Editing a nanobody against the tRNA-binding domain of methionine–tRNA ligase

A loop methionine, lying against the nanobody's CDR2, marked the binding site on the tRNA-binding domain of methionine–tRNA ligase from Parabacteroides distasonis. All structures and binding effects described here were computed by a prediction model, not measured in a laboratory.

Target sequence: DFMKLDIRVGTVLECVKVPKADKLLQFRIDDGLEKRTIVSGIAQHYKPEELVGKQVCFIANLAPRKLKGIVSEGMILSAENFDGKLAVITPEKEVKPGSEVK

Starting nanobody: QVQLVESGGGLVQAGGSLRLSCAASGYTSSVVAIGWFRQAPGKEREGVAAMILSDDYPLYADSVKGRFTISRDKGKNTVYLQMDSLKPEDTATYYCAAVDLLLGKGDFTQWGQGTQVTVSS

Structure prediction before any mutation:
């Protein structure tokens, strides 16, 4: 009960680098209900323009936390292989924003 | 599928410390979180701490915040639970569990066999 993660699909509406934080990207995500801000440490692996319009999987039920002055309302999920390559997890086909990962 | 093996449990006096280890083996590439749960006899299983592996982000139950620390060693596929300032009410069987996206739904579906922690007063 404590640790049931609410994992959803969201659409990246905007993505920008966080000023003075080389490793952080700031996302505006359509979560199917509203728009939420998520900050993620994947800037070394992605340029913002690669991600706008993509769908990503994210954890929706984390307490907000502040990263470099920005309130982050979730966490984007990624797969990282052992040689340090990282890929965001996306649905193969487009689904409605807010769809549960099942 | 991922397999999880816990170790590090034992008997300790109140105020003492233990470190639990959860070794993950098998297919791990779709595991997105590893967590610790505990269950005392006659009580429901409860979550203790978890780590979301993409950012090493820790989550803690309120009852253990400030006393327990979750960490991991990426090179060994091992997640640790450092338990400090132990209290008798921390006595329980501690289980390691994983969320595997191939098994869906964000539930902890893969479980270890458990390791006993007993805190005497």
């Amino acid at each position: 009960d404590f640790m049931k993660l609410d994992i959803r699909v969201g659409t990246v509406l905007e993505c920008v680098k966080v000023p003075k934080a080389d490793k952080l990207l700031q996302f505006r995500i359509d979560d199917g209900l509203e728009k939420r801000t998520i900050v993620s440490g994947i800037a070394q692996h992605y340029k913002p323009e690669e991600l706008v319009g993509k769908q990503v999987c994210f954890i929706a039920n984390l307490a907000p936390r502040k990263l470099k002055g920005i309130v982050s309302e979730g966490m984007i999920l990624s797969a990282e292989n052992f040689d340090g390559k990282l890929a965001v997890i996306t649905p193969e086909k487009e689904v409605k924003p807010g769809s549960e990962v099942k | 599928q991922v397999q999880l093996v816990e170790s590090g449990g034992g008997l300790v006096q109140a105020g003492g410390s233990l470190r639990l280890s959860c070794a993950a083996s098998g297919y791990t590439s779709s595991v997105v979180a590893i967590g610790w749960f505990r269950q005392a006899p006659g009580k429901e299983r409860e979550g203790v701490a978890a780590m979301i592996l993409s950012d090493d982000y820790p989550l803690y139950a309120d009852s253990v915040k400030g006393r327990f620390t979750i960490s991991r060693d990426k090179g060994k596929n091992t997640v640790y639970l450092q338990m400090d300032s132990l209290k008798p009410e921390d006595t329980a069987t501690y289980y390691c569990a994983a969320v595997d996206l191939l098994l869906g739904k964000g539930d902890f579906t893969q479980w270890g066999q458990g390791t006993q922690v007993t805190v005497s007063s």

Numbering runs sequentially along each chain and follows no antibody scheme. At the start, the binder's Ile52, Asp55 and Tyr57 surrounded that methionine, Met75. Its Phe37 and Phe108 rested on target Met3, while CDR3 also reached target Lys4, Leu5 and Ile7. Each mutant was compared with the best design so far, called the reference, which was initially this nanobody.

The first mutant combined L101V, G106S, D107Q and F108M in CDR3, and its predicted recognition of the target was poorer. It could not be placed reliably, leaving only the old contacts as a guide. Valine may have been too short to reach target Ile7 and Ile89 as leucine had, and neutral glutamine could not keep the salt bridge to target Lys4.

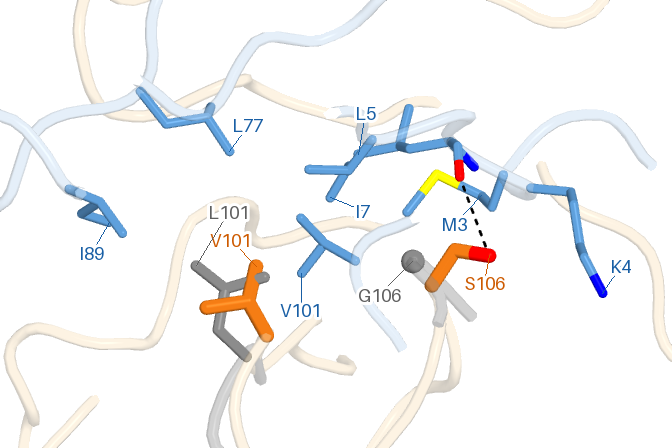
L101V and G106S are shown near target Leu5, Ile7 and Ile89, with old side chains gray, new ones orange and target residues blue. Here and below, any dashes link polar atoms that lie close in one sampled model; the text counts only contacts that most of the models share.

In comparison to the reference, the binder carrying Y57Q and F108N showed a large loss of predicted affinity. The tyrosine had covered target Leu62, Arg65 and Met75, and the phenylalanine target Met3. No dependable pose emerged, but smaller polar amides would plausibly substitute poorly for these broad rings.

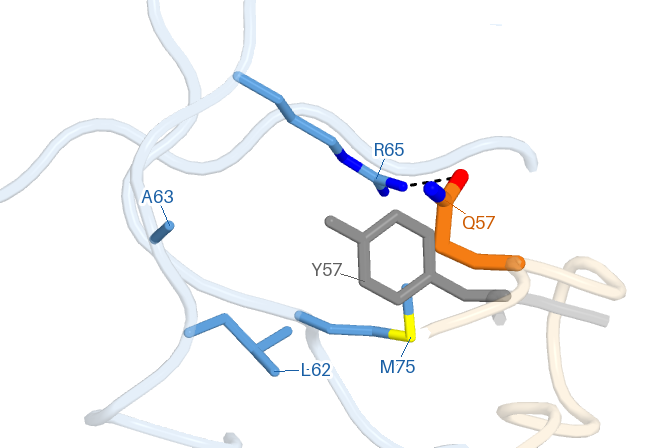
Y57Q is shown with target Leu62, Arg65 and Met75.

With D55F, Y57N, V99S and K105L, the nanobody was predicted to rank far below the reference as a binder. The CDR2 edits altered side chains lying on target Met75, while those in CDR3 changed neighbors of target Leu5 and Lys102. The new binding mode was uncertain, and no single edit could be blamed.

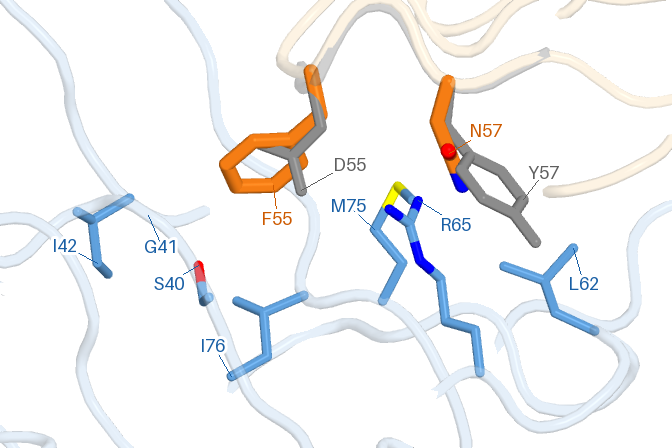
Y57N and D55F, laid onto the earlier design's pose, appear near target Leu62, Arg65 and Met75.

In the I52F and F108E mutant, modelled recognition was poorer. The binder's Ile52 had fitted against target Ile59 and Met75, where a ring might be too bulky, and glutamate brought a charge to the position facing nonpolar target Met3. No trustworthy pose was available to check either idea.

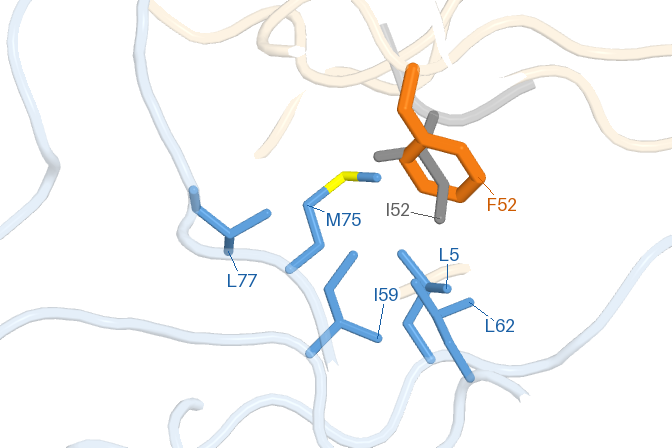
I52F is shown among target Leu5, Ile59, Leu62 and Met75.

Compared with the reference, the binder carrying Y57G and G106R showed a steep drop in computed affinity and had no well-defined placement. Y57G removed the ring from target Met75. The binder's Gly106 had made a backbone-to-backbone hydrogen bond with target Leu5, a close approach that arginine might obstruct.

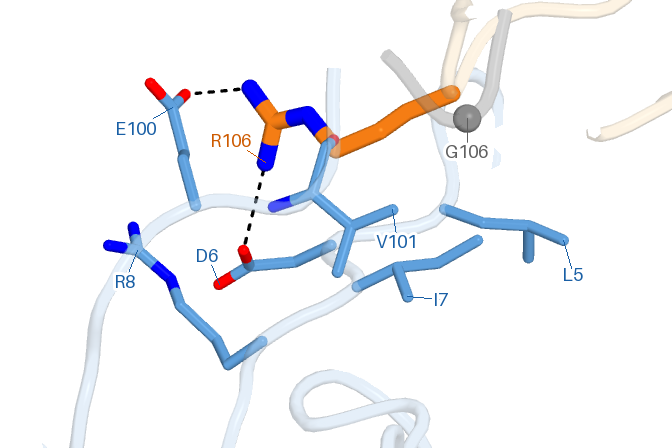
G106R is shown beside target Leu5, Asp6 and Ile7.

With Y57A and V99T, the nanobody ranked below the reference in predicted binding. Alanine lacks the surface that tyrosine had spread over target Leu62, Arg65 and Met75, and threonine added a hydroxyl where valine had grazed target Leu5. Lost nonpolar contact was a plausible cause, although the pose was unresolved.

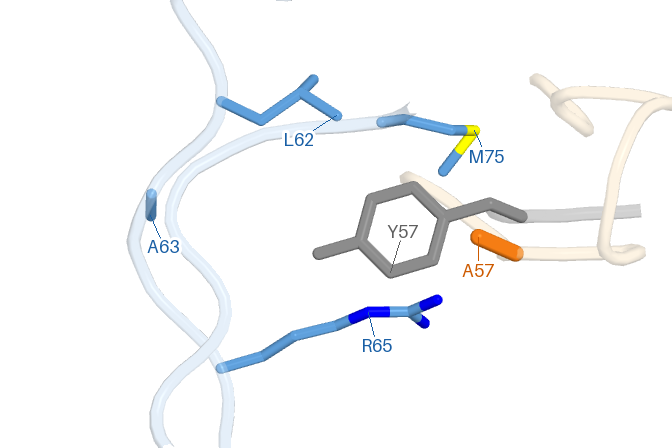
Y57A is shown facing target Leu62, Arg65 and Met75.

In the S54R and D107S mutant, predicted recognition was intact but about the same, so the reference stayed. Where serine had only brushed the surface, arginine lay on target Met75 and hydrogen-bonded to target Ser78. Meanwhile, D107S gave up the salt bridge to target Lys4. The changes may have cancelled, or each may have mattered little.

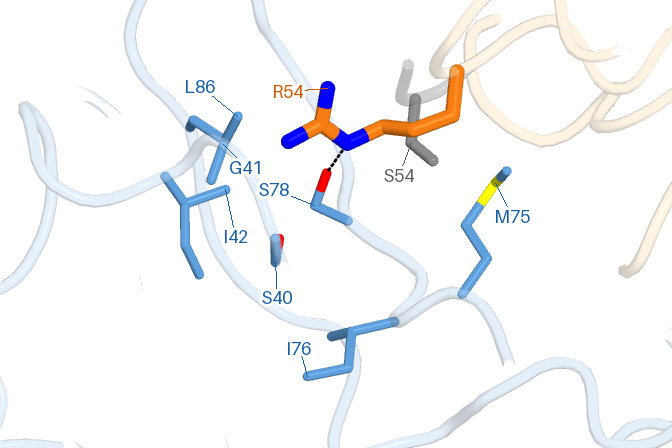
S54R is shown near target Met75, Ile76 and Ser78.

In comparison to the reference, the binder carrying A50M and K105G showed a large gain in predicted affinity. In CDR2, alanine had made no lasting contact, whereas the longer, flexible methionine reached target Leu5, probably filling a hydrophobic gap. In CDR3, lysine had rested against target Lys102, and glycine only skimmed that area, perhaps easing crowding or repulsion between like charges. The binder's Tyr57 and Leu59 eased off target Leu62. Neither edit was tested alone, and both were carried forward in the new reference.

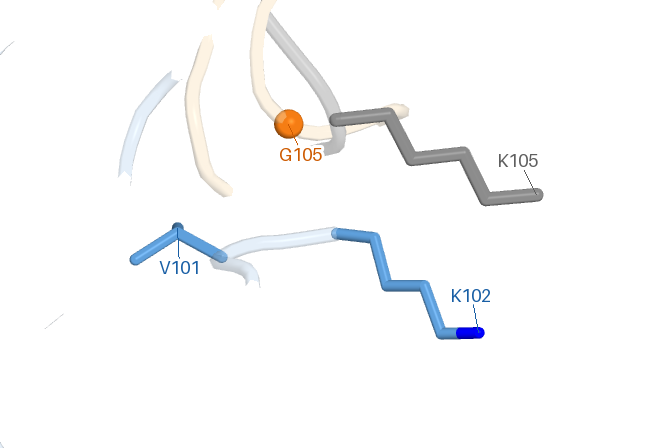
K105G is shown opposite target Val101 and Lys102.

With I52F and S54L, the nanobody was predicted to rank far below this reference as a binder. Phenylalanine kept the isoleucine's partners and added target Leu5, which the binder's Val99 now also reached. However, leucine lost the serine's fit against target Leu77 and Ser78, binder Asp55 left target Met75, and binder Leu101 left target Ile7 and Ile89. Extra bulk in CDR2 may have bought a local contact at the expense of the wider fit.

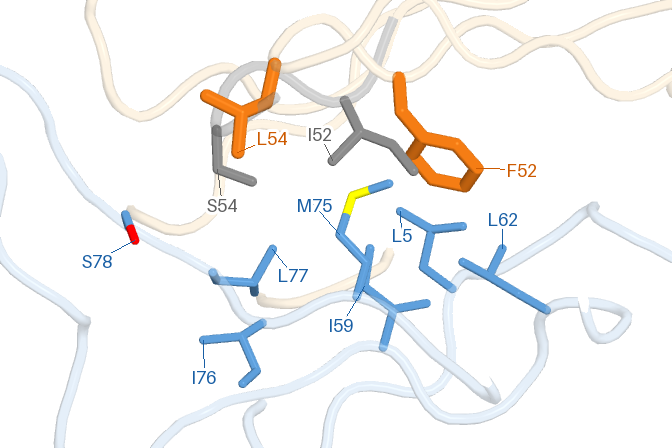
I52F and S54L are shown with target Leu5, Ile59, Met75 and Leu77.

In the mutant with L59N, G105L, G106S and D107N, modelled recognition was much poorer, and no convincing pose was found. Replacing both glycines may have restricted the CDR3 shape that allowed the backbone bond to target Leu5. The asparagines removed the charge facing target Lys4 and a light nonpolar touch on target Phe2 and Leu62.

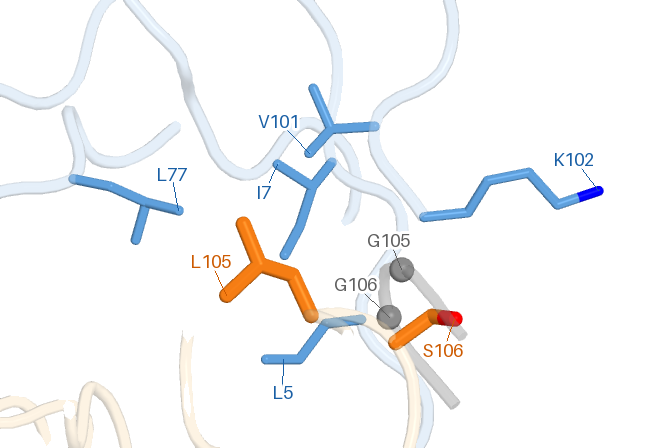
G105L and G106S are shown near target Leu5, Ile7 and Lys102.

Against the reference, the binder carrying A33V, Y57V, G105T and G106K showed a large loss of expected affinity. It lacked the ring that had covered target Arg65 and Met75, and had larger residues where small ones had approached target Leu5 and Ile7. Crowding was possible, but the complex was too uncertain to show it.

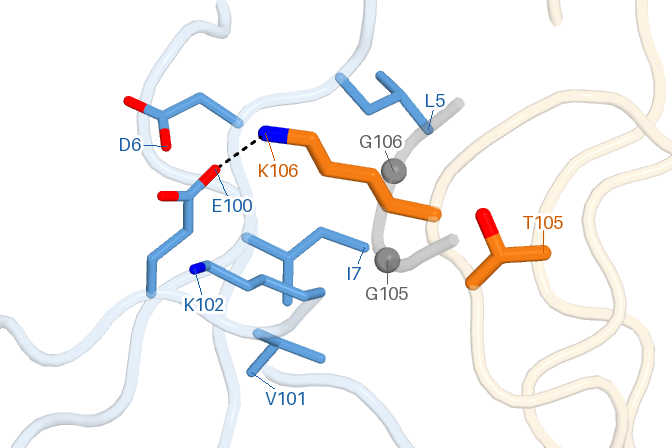
G106K and G105T are shown with target Leu5, Ile7, Val101 and Lys102.

With S29K, V32T, L101T and G106Y, the nanobody fell far below the reference in predicted binding and had no clear orientation on the target. Polar threonines replaced the CDR1 valine on target Leu77 and the CDR3 leucine on target Ile7, Ile89 and Val101. They probably suited this oily surface less well, and tyrosine may have hindered the backbone bond to target Leu5.

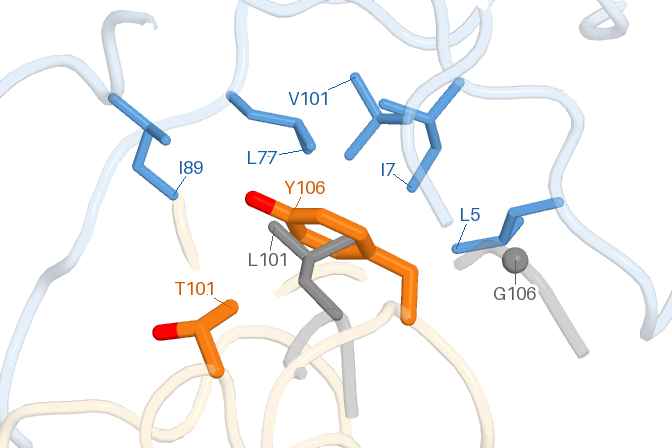
G106Y and L101T are shown near target Leu5, Ile7 and Ile89.

In the mutant with S54T, V99L, L103S and D107S, predicted recognition was better. Leucine, a carbon longer than valine, settled onto target Leu5, and threonine traded the serine's contacts with target Leu77 and Ser78 for Met75. The binder's Ser107 hydrogen-bonded to target Lys4 in place of the salt bridge, while position 103 stayed clear of the target. Elsewhere, binder Ile52 gained target Leu5 and binder Leu59 gained target Phe2, although binder Leu101 lost target Ile89. Closer packing around target Leu5 was a reasonable explanation, but no edit was isolated. All four were carried forward, and this mutant became the reference.

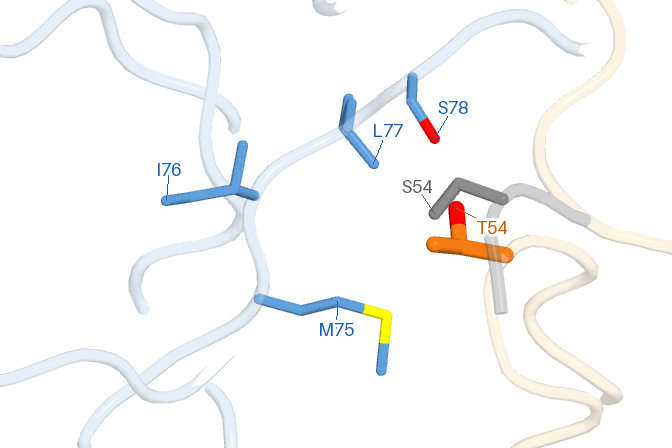
S54T is shown beside target Met75, Leu77 and Ser78.

Compared with that reference, the binder carrying L99T, L101N, G105F and S107D showed a large loss of computed affinity. The new residues at 99, 101 and 107 no longer held target Leu5, Ile7 and Lys4, respectively. The whole nanobody shifted, putting its new phenylalanine on target Phe2 and picking up target Asn81 and Phe82 while losing contacts with Met3 and Leu77. The new contacts apparently could not replace the original hydrophobic fit.

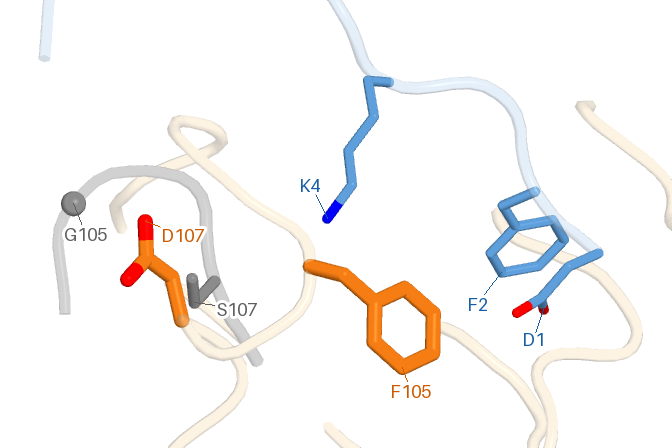
G105F and S107D appear near target Asp1, Phe2 and Lys4, with the old binder laid onto the new pose.

With I52L and L99P, the nanobody was predicted to rank far below the reference as a binder. Leucine kept all of the isoleucine's partners, but proline scarcely reached target Leu5. Binder Met50 also lost target Met3, and framework Ala61 lost target Phe2. Proline, which is short and constrains the backbone, seemed the likelier cause, though the edits were not separated.

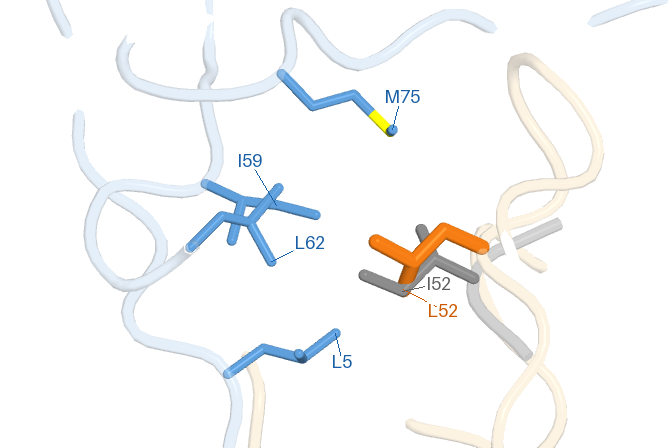
I52L is shown among target Leu5, Ile59, Leu62 and Met75.

In the mutant with M50A, T54S, L101N and G105K, modelled recognition was much poorer, with no reliable pose. Three edits restored starting residues, removing the methionine that now spanned target Phe2, Met3 and Leu5 and returning a positive charge to the position near target Lys102. The fourth replaced the leucine on target Ile7 with an amide, so this was not a clean test of the reversals.

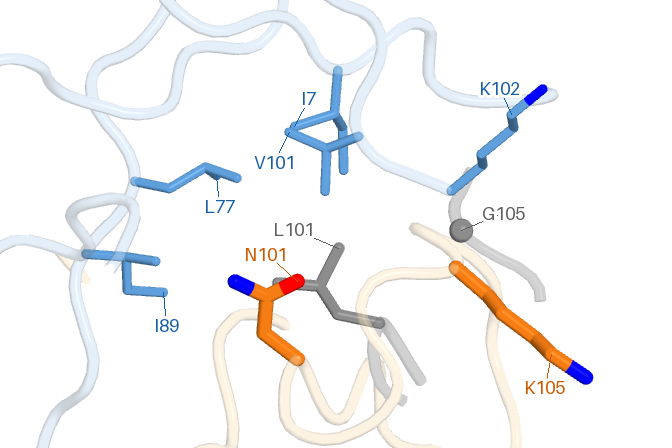
L101N and G105K are shown near target Ile7, Val101 and Lys102.

Relative to the reference, the binder carrying G35L, L59I, L101F and G105L showed a sharp fall in predicted affinity. Yet every new side chain found target partners: Leu35 met Phe2, Ile59 met Met3, Phe101 met Ile89, and Leu105 met Ile7, Val101 and Lys102. At the same time, binder Phe37 lost target Met3, and binder Gly106 lost its backbone bond to target Leu5. The added bulk may have wedged apart more valuable contacts.

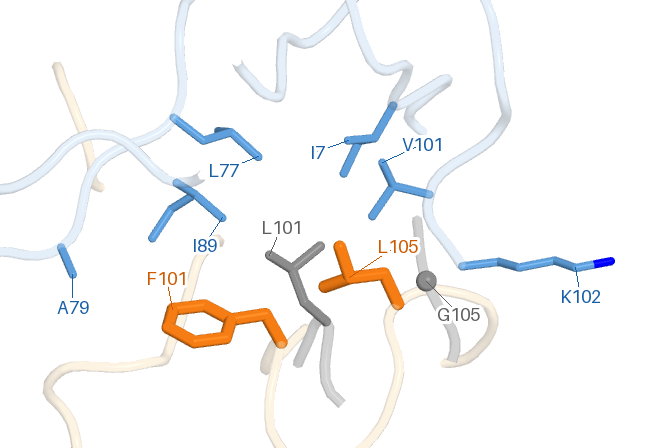
L101F and G105L are shown with target Ile7, Ile89, Val101 and Lys102.

With V32Y, M50A, G105K and G106S, the nanobody ranked far below the reference in computed binding. This undid the earlier A50M and K105G pair, altered the glycine bonded to target Leu5, and put a large ring where valine had fitted against target Leu77. Any of these could have contributed, and the placement was too doubtful to distinguish them.

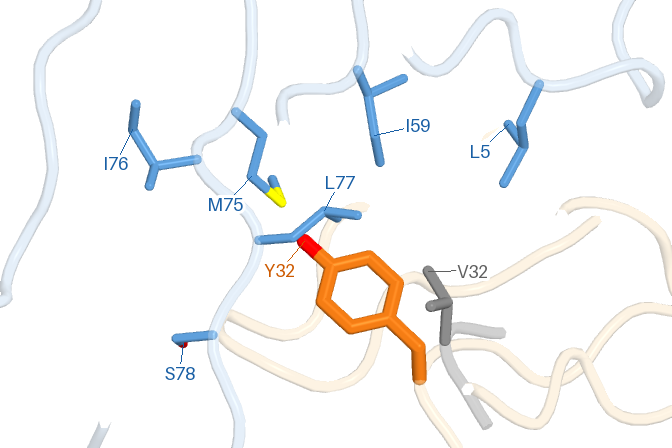
V32Y is shown near target Met75, Leu77 and Ser78.

In the mutant with S29H, G35D, Y57F and L59G, predicted recognition was much poorer. Aspartate introduced a charge at a CDR1 position beside target Met3, and L59G removed the side chain resting on target Phe2. Y57F kept the ring, but with the other edits present and no credible pose, the value of the tyrosine hydroxyl remained unknown.

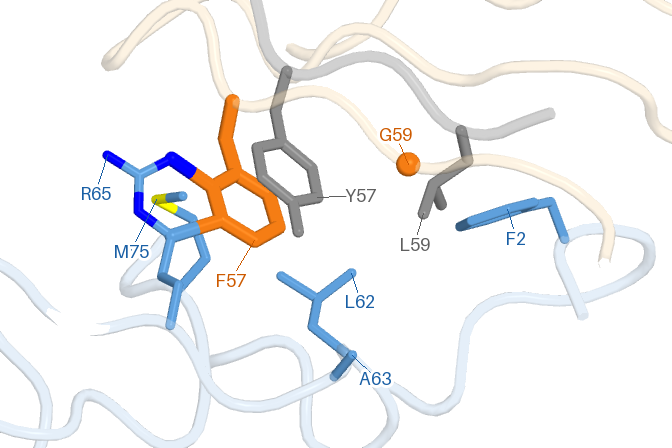
Y57F and L59G are shown with target Phe2, Leu62, Arg65 and Met75.

The best design overall carried A50M, S54T, V99L, L103S, K105G and D107S. It was predicted to bind far better than the starting nanobody, with moderate confidence in its modelled interface.

Final sequence: QVQLVESGGGLVQAGGSLRLSCAASGYTSSVVAIGWFRQAPGKEREGVAMMILTDDYPLYADSVKGRFTISRDKGKNTVYLQMDSLKPEDTATYYCAALDLLSGGGSFTQWGQGTQVTVSS

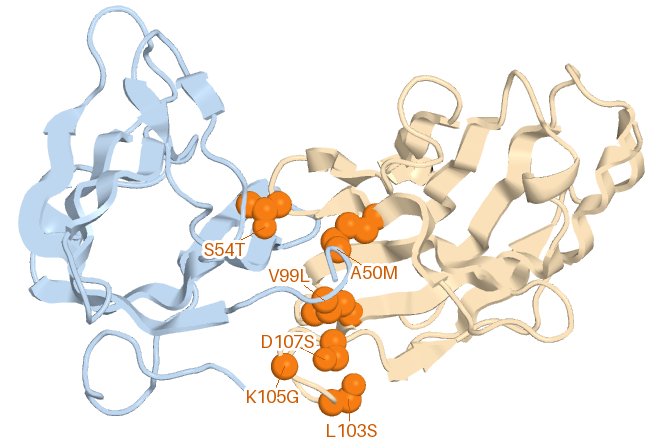
The final complex is shown with the target pale blue, the binder pale orange and side chains that differ from the start as orange spheres.

The predictions favored a fitted hydrophobic cover over target Phe2, Met3 and Leu5. The binder supplied it with a flexible methionine at 50, aliphatic side chains at 52, 59 and 99, a small alanine at 61 and aromatic rings at 37 and 108. Around target Met75, the favored binder residues were Ile52, Thr54, Asp55 and Tyr57, with the aspartate also forming a salt bridge to target Arg65. The binder's nonpolar Val32 and Leu101 matched target Leu77 and Ile7. In CDR3, the predictions favored glycines at 105 and 106, the latter bonded to the backbone of target Leu5, while a small hydrogen-bonding serine at 107 sufficed for target Lys4.

The predictions disfavored mutants that replaced the binder's Ile52, Tyr57, Leu101, Gly106 or Phe108, or restored a side chain at 105, although those edits always came with others. Overall, they argued against putting polar groups on the target's hydrophobic patches and against adding bulk that displaced existing contacts.